The target is Elongation factor 1-beta, or a domain of it: MGMVAMTYKLNPNSEVEDINAESIAEAVKSLASDSYDIQAVDVKPLAFGLKFVQVHVVMSDKEGGLSDAFEEKMSLIHGVGEIEVLSMGLL

The starting design is an antibody Fv, numbered sequentially along each chain: VH: EVQLVESGGGLVQPKGSLKLSCAASGFILRHFNMNWVRQAPGKGLEWVARILMKYRGYVTYYADSVKDRFTISRDDSQSMLYLQMNNLKTEDTAMYYCVRMSDGYWGQGTSVTVSS VL: DIQMTQSPASLSASVGETVTITCRASGNIDNALAWFQQKQGKSPQLLVYNGNNLADGVPSRFSGSGSGTQYSLKINSLQPEDFGSYYCQHFYKYPYTFGGGTKLEIK

Computed backbone of the complex, before any changes:
Amino acid sequence: MGMVAMTYKLNPNSEVEDINAESIAEAVKSLASDSYDIQAVDVKPLAFGLKFVQVHVVMSDKEGGLSDAFEEKMSLIHGVGEIEVLSMGLL
Amino acid sequence: EVQLVESGGGLVQPKGSLKLSCAASGFILRHFNMNWVRQAPGKGLEWVARILMKYRGYVTYYADSVKDRFTISRDDSQSMLYLQMNNLKTEDTAMYYCVRMSDGYWGQGTSVTVSS
Amino acid sequence: DIQMTQSPASLSASVGETVTITCRASGNIDNALAWFQQKQGKSPQLLVYNGNNLADGVPSRFSGSGSGTQYSLKINSLQPEDFGSYYCQHFYKYPYTFGGGTKLEIK
């Protein structure tokens, strides 16, 4: 099975006032498709009242660029700043 | 406030070289992927190059039309993005934009004219 | 490479009309698609991302739709500030190609 599990941390964008992490989480859930099997989206505390969004997603490892495209889709969501890869695992 | 300010454009002869700069402010550059996009006079937009952020290893990608002639690079400590353009051709004449696709930020552009 | 075929290349319309611009991708792009507006002499501005999401501050008279290979930008009740050029771009896989553009002019 040529699948990869990715765990991302979506940090808040410091350029945006009053970031709504729950809205970001809902927007990420809407990215689910035949290419992206979203397993979990969680809002977690960061520091000083800020929050981040953690995303668990499964995608094929056979087509180049699927993770780049998914990361770009998330980066376009209002309020998303730095996207970190916390883990990557072959399934 | 996010700002992207391009510079370094000008008039250059065919087969010449030019290096474009983009000064980024209002955000931490190392956290974002960056692109160059160009627009020939009176024409549409053309994606030119992309460089991934530090966590993605600064990997670079190029349009076929510029591959092996252009080099995208960055200096995150100075908050600068660059485009080194070598062996320039008249079809490289365009406005060159520095672009952060995240939240859709574009600079004002810098003009490059390649002419004899 | 995925090519974007944008139509029409130019369009004349009056204030208050509704217009639709289309982009067709030569292969599936899975909503990895953005729409931009460029007013004459200015940099492009993001209108729609991920196929159908409005960028922050974009009026609700703009909407994106589509899936797979077929995508549309609809502008309801055109305003004077809507005239200019429009471009689609995919970001599904490299290269990140643009459509050829649509020039929207006042009739």

The site on the target includes a helix bearing D68, E71, E72, K73 and L76, the following loop and strand with H78 and E82, and loops carrying E15 and S33. All structures and effects on binding here come from a prediction model, and none from laboratory measurement. Each variant is compared with the parent sequence, the best design up to that point.

## Variant 1

Q: Light-chain D56 rests against the target's H78. What does D56Q do?

A: Predicted affinity increases, and the mutation is kept. Glutamine still rests on H78, while heavy-chain H31 loses its hydrogen bond to the target's E82. The contacts do not explain the gain, though shedding a negative charge may suit this acidic target.

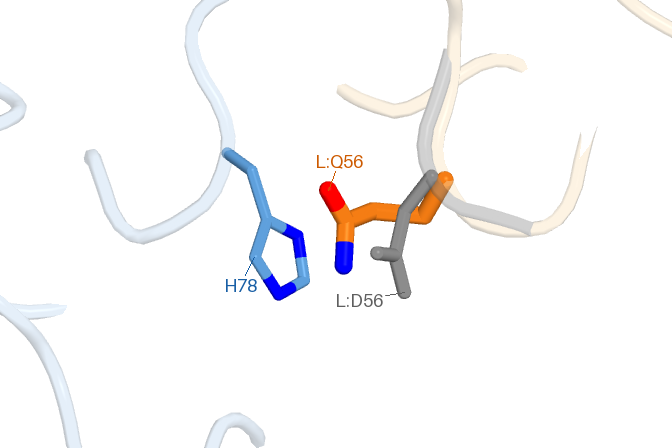
Light-chain D56Q beside the target's H78, with the old side chain gray, the new one orange and target residues blue. The close-ups each come from a single predicted structure, whose polar contacts are dashed; the discussion ignores those that don't recur across predictions.

## Variant 2

Q: Light-chain F91 lies against E72, K73 and L76 on the target helix. What happens with F91S?

A: The variant scores far below the parent sequence, and the model cannot place it reliably. Serine is probably too small and polar to cover the leucine and the carbon stems of its charged neighbours.

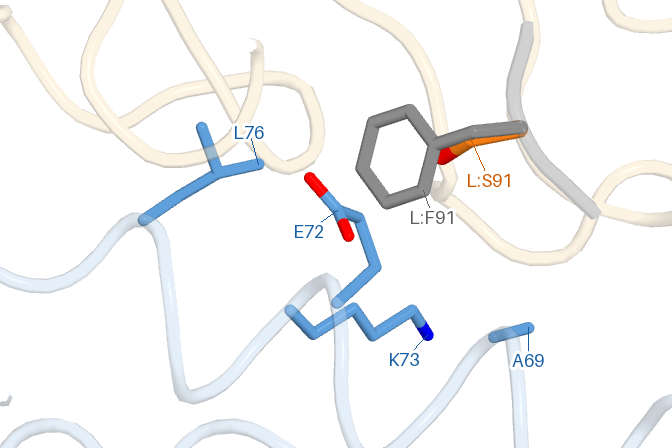
Light-chain F91S, overlaid on the parent's pose, with target residues A69, E72, K73 and L76.

## Variant 3

Q: Heavy-chain N33 only grazes the target's E72. How does N33D fare?

A: It is predicted to be very harmful, leaving no dependable pose. The shape hardly changes, so the likely cause is a new negative charge beside a glutamate.

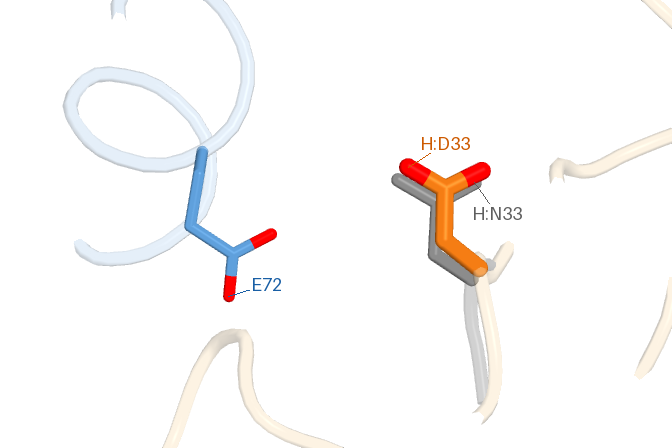
Heavy-chain N33D near the target's E72.

## Variant 4

Q: Heavy-chain R56 forms salt bridges with the target's D68 and E71. Light-chain Y92 hydrogen-bonds to its E63 and leans on L66. What follows from R56E with Y92S?

A: This variant is far less likely to bind, by the model, and its placement is uncertain. Turning attraction to the acidic helix into repulsion is a plausible cause, but the lost tyrosine may contribute.

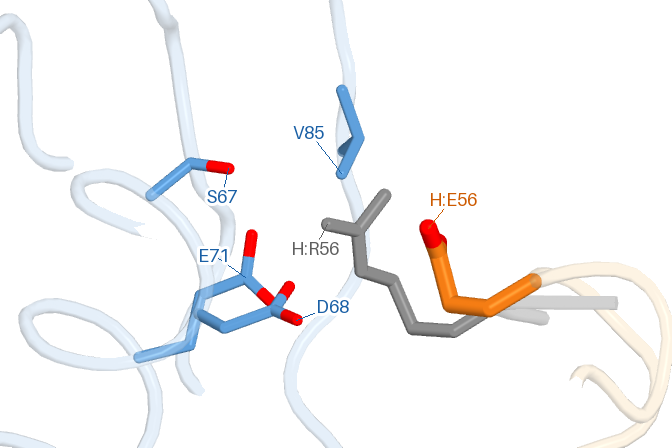
Heavy-chain R56E, overlaid on the parent's pose, with target residues S67, D68, E71 and V85.

## Variant 5

Q: In the heavy chain, Y55 sits against the target's E82, and D103 lies near its similarly charged E15. What do Y55L and D103H do together?

A: The pair scores above the parent sequence, and both are carried forward. L55 contacts E82 and E84, while H103 hydrogen-bonds to the target backbone at S75, I77 and G79. Trading repulsion for hydrogen bonds probably helps, although neither mutation is tested alone.

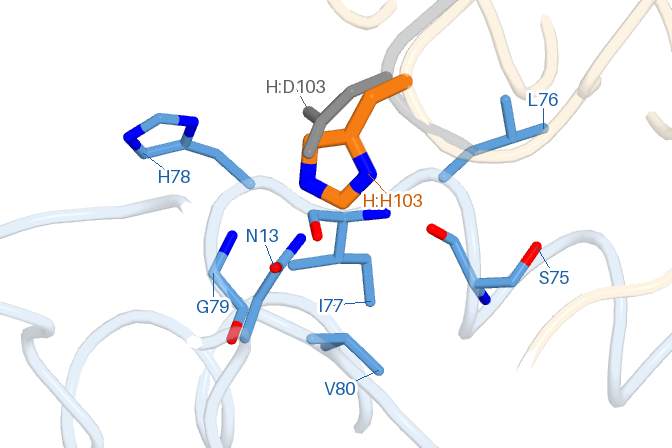
Heavy-chain D103H with the target's N13 and the stretch from S75 to V80.

## Variant 6

Q: Heavy-chain L52 makes only faint contact with the target's D68. What is the effect of L52H?

A: It is predicted to be helpful and joins the parent sequence. H52 hydrogen-bonds to D68, and light-chain Y94 now packs against that aspartate too. Histidine seems to give the carboxylate a polar partner, which leucine cannot be.

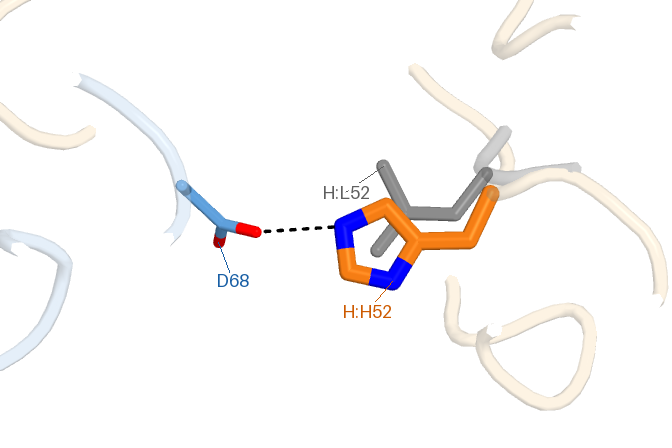
Heavy-chain L52H beside the target's D68.

## Variant 7

Q: Heavy-chain R56 pairs with the target's D68 and E71, and light-chain Y92 contacts its E63 and L66. What about R56K with Y92M?

A: Predicted affinity is about unchanged, so the parent sequence stays. K56 preserves the salt bridges, while M92 only brushes the target around Y36 and L66. Alongside variant 4, this suggests that positive charge matters at heavy-chain 56 and that the tyrosine is replaceable.

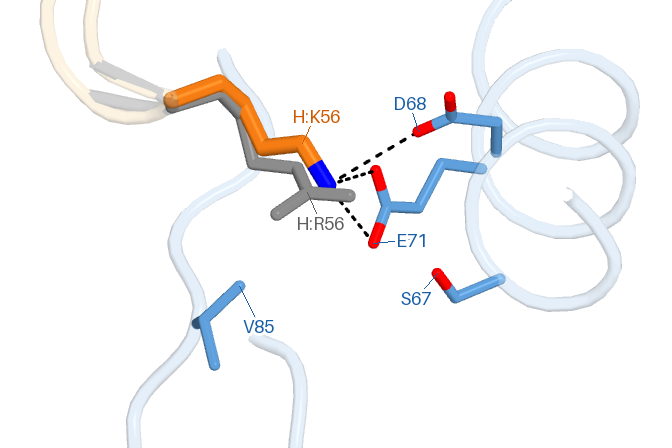
Heavy-chain R56K with target residues S67, D68, E71 and V85.

## Variant 8

Q: Heavy-chain G26 just reaches the target's E15, and light-chain Y49, a framework residue, covers its L76 and I77. How do G26L and Y49D fare?

A: Predicted affinity decreases sharply, and no trustworthy pose emerges. Aspartate is a poor partner for hydrophobic side chains, but replacing the flexible glycine could also disturb its loop.

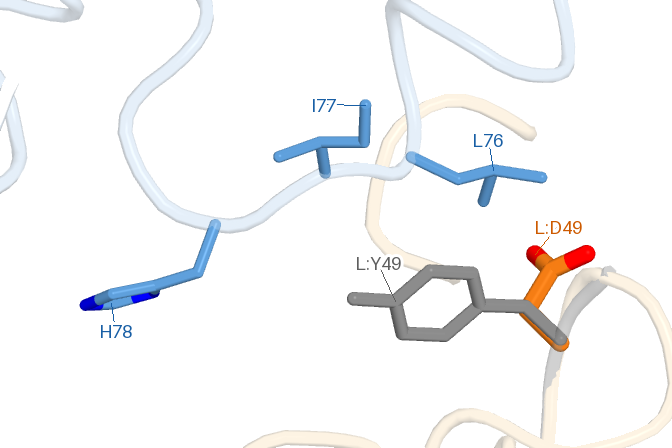
Light-chain Y49D, overlaid on the parent's pose, with target residues L76, I77 and H78.

## Variant 9

Q: Heavy-chain G26 and F32 both skim the target's E15. What comes of G26T with F32K?

A: The variant scores below the parent sequence. T26 still skims E15, and K32 grazes G81 without forming a salt bridge. Light-chain Y92 gains a hydrogen bond to the target's S35, but heavy-chain V2 and F27 lose their packing on E15, and L55 on E84. Either mutation may unsettle the first heavy-chain loop.

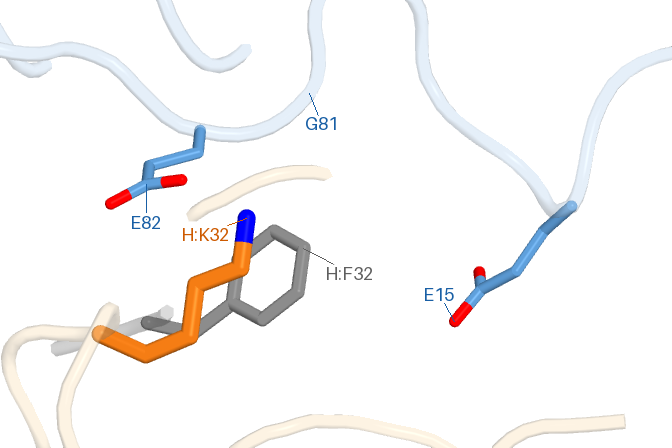
Heavy-chain F32K with target residues E15, G81 and E82.

## Variant 10

Q: Heavy-chain F32 lightly touches the target's E15, while light-chain Y49 lies over its L76 and I77. What do F32L and Y49W bring?

A: Together they are predicted to be very harmful. W49 keeps the packing, but L32 has no stable contact. Light-chain N50 gains a hydrogen bond to the target's K73, while heavy-chain V2 and R100 lose E15 and S102 loses its bond to the S75 backbone. F32 may support the surrounding loops, or the bulkier tryptophan may shift the fit.

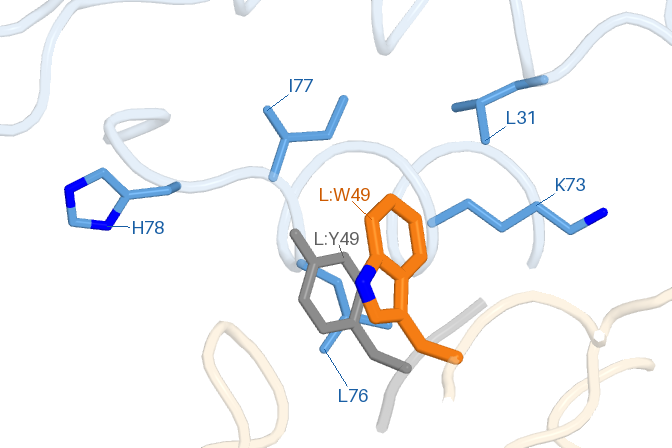
Light-chain Y49W with target residues L31, K73, L76, I77 and H78.

## Variant 11

Q: Heavy-chain F27 presses against the target's E15, and light-chain Y92 meets its E63 and L66. What results from F27D with Y92M?

A: The variant is more likely to bind, by the model, and becomes the parent sequence. D27 makes no lasting contact, and M92 touches only lightly. In the heavy chain, I28 takes over packing on E15 and H31 regains its bond to E82, though L55 loses E84 and R56 its bridge to D68. Since Y92M also appears in the neutral variant 7, a loop adjustment from F27D is a plausible but unproven explanation.

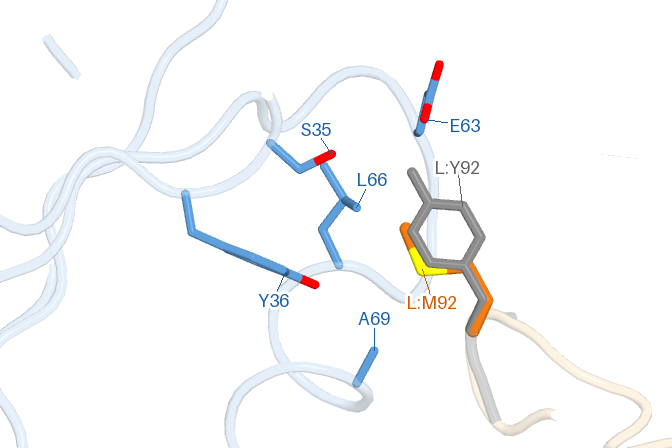
Light-chain Y92M with target residues S35, Y36, E63, L66 and A69.

## Variant 12

Q: Heavy-chain R50 forms a salt bridge with the target's E72, and light-chain M92 brushes the patch around L66. What happens with R50S and M92L?

A: The design falls far below the parent sequence in predicted affinity. S50 has no stable contact, and L92 grazes the target's G65 and A69. Light-chain Y94 loses D68 and heavy-chain I28 loses E15, although heavy-chain L55 and R56 recover their earlier contacts. The missing salt bridge is the likelier cause, but it is not isolated.

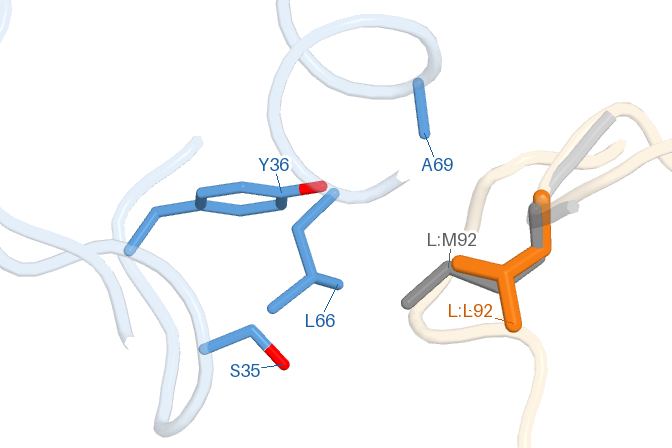
Light-chain M92L with target residues S35, Y36, L66 and A69.

## Variant 13

Q: Light-chain D30 hydrogen-bonds to the target's S33 and engages K73 through both a backbone hydrogen bond and a salt bridge. What does D30N do?

A: Predicted affinity decreases. Asparagine keeps the hydrogen bonds and loses only the salt bridge, which suggests that negative charge is valuable beside this lysine.

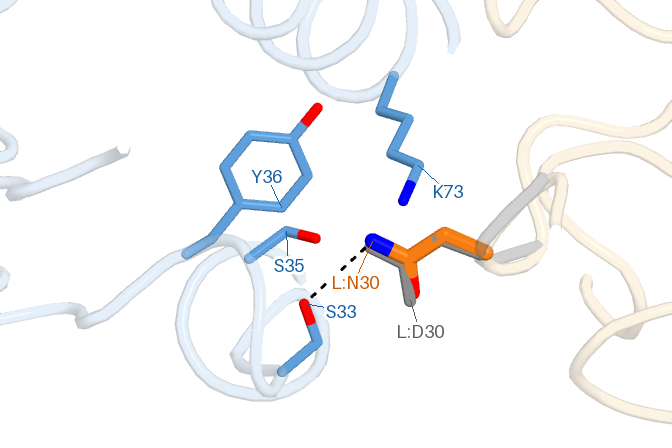
Light-chain D30N with target residues S33, S35, Y36 and K73.

## Variant 14

Q: Light-chain Y49 rests on the target's L76 and I77. What is the effect of Y49H?

A: It is predicted to be harmless but no improvement, and is not kept. H49 stays on L76 and hydrogen-bonds to its backbone, perhaps offsetting the lost packing on I77.

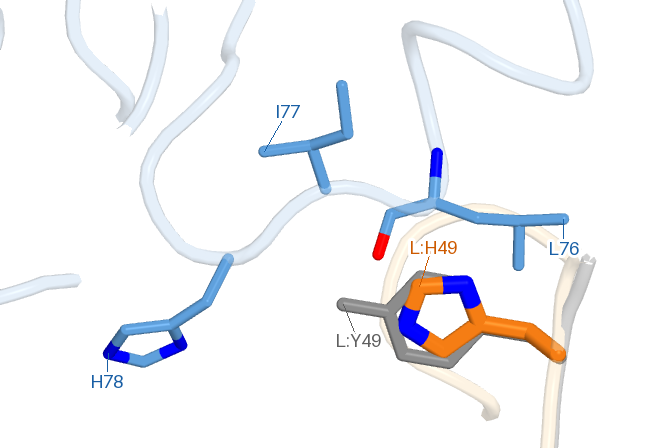
Light-chain Y49H with target residues L76, I77 and H78.

## Variant 15

Q: In the heavy chain, H31 packs against and hydrogen-bonds to the target's E82, and M101 lies along its E72. How do H31N and M101N fare?

A: The variant is much less likely to bind, by the model. N31 keeps the packing but loses the bond, N101 adds a hydrogen bond to E72, and heavy-chain R56 regains D68. The contacts explain little, since variant 1 loses the same E82 bond and still improves. Methionine's nonpolar bulk may matter.

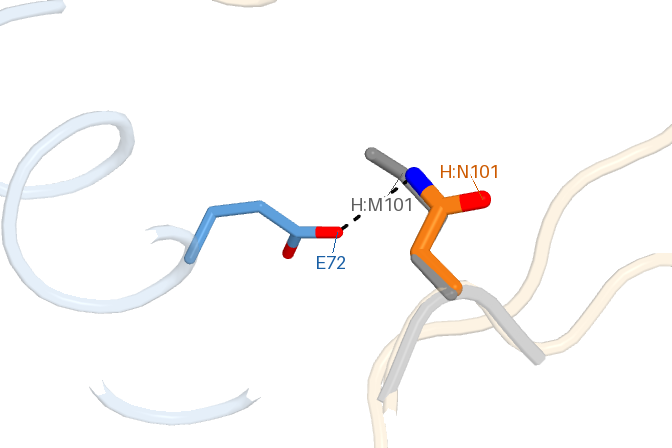
Heavy-chain M101N beside the target's E72.

## Variant 16

Q: Light-chain Y96 only just meets the target's D68. What follows from Y96H?

A: The variant scores level with the parent sequence, which stays. H96 makes no stable contact, heavy-chain M101 shifts from the target's E72 to L76, and heavy-chain H31 loses its bond to E82. The tyrosine seems to contribute little directly.

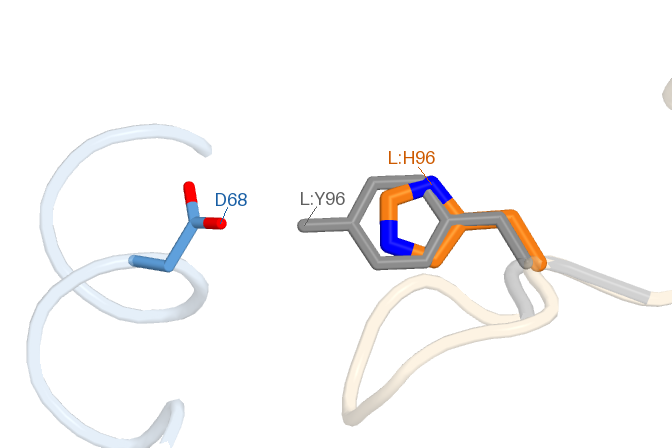
Light-chain Y96H near the target's D68.

## Variant 17

Q: Heavy-chain Y105 grazes the target's E15, and light-chain D30 engages its S33 and K73. What do Y105F and D30Y do?

A: Predicted affinity decreases steeply. F105 has no lasting contact. Y30 leans on S35 and keeps the backbone bond to K73, but loses the salt bridge and the S33 bond. Heavy-chain I28 leaves E15, while R56 regains D68. The lost charge echoes variant 13, though Y105F may share responsibility.

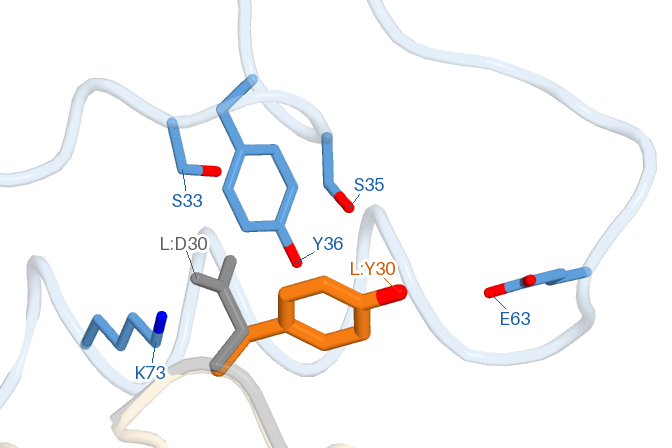
Light-chain D30Y with target residues S33, S35, Y36, E63 and K73.

## The resulting design

The best design overall is variant 11: VH: EVQLVESGGGLVQPKGSLKLSCAASGDILRHFNMNWVRQAPGKGLEWVARIHMKLRGYVTYYADSVKDRFTISRDDSQSMLYLQMNNLKTEDTAMYYCVRMSHGYWGQGTSVTVSS VL: DIQMTQSPASLSASVGETVTITCRASGNIDNALAWFQQKQGKSPQLLVYNGNNLAQGVPSRFSGSGSGTQYSLKINSLQPEDFGSYYCQHFMKYPYTFGGGTKLEIK

It carries heavy-chain F27D, L52H, Y55L and D103H with light-chain D56Q and Y92M. It scores far above the starting design, and its predicted interface is confident.

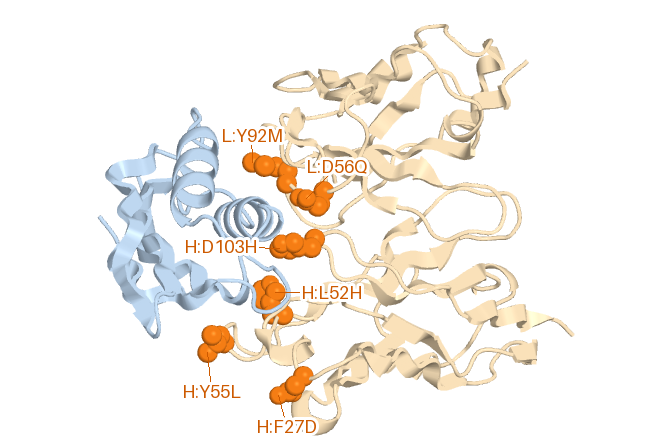
The whole final complex, with the target pale blue, the binder pale orange and side chains that differ from the start as orange spheres.

## What this target wants

The predictions favor positive charges and hydrogen-bond donors facing the target's acids. On the heavy chain, that means R50 at E72, arginine or lysine at position 56 near E71, H52 at D68 and R100 at E15. Heavy-chain H103 suits the backbone around the target's G79. The target's K73 calls for the opposite charge, supplied by light-chain D30.

Around the target's L76, the model favors rings: phenylalanine at light-chain 91, and tyrosine or histidine at light-chain 49. Light-chain 92 and 96 appear more tolerant, and neutral glutamine is preferred to aspartate at light-chain 56.

The predictions argue against placing acids beside the target's D68, E71 and E72, shrinking light-chain F91, or neutralizing light-chain D30. Heavy-chain G26, F32, H31 and M101 are also safer left alone, although that evidence comes only from paired mutations.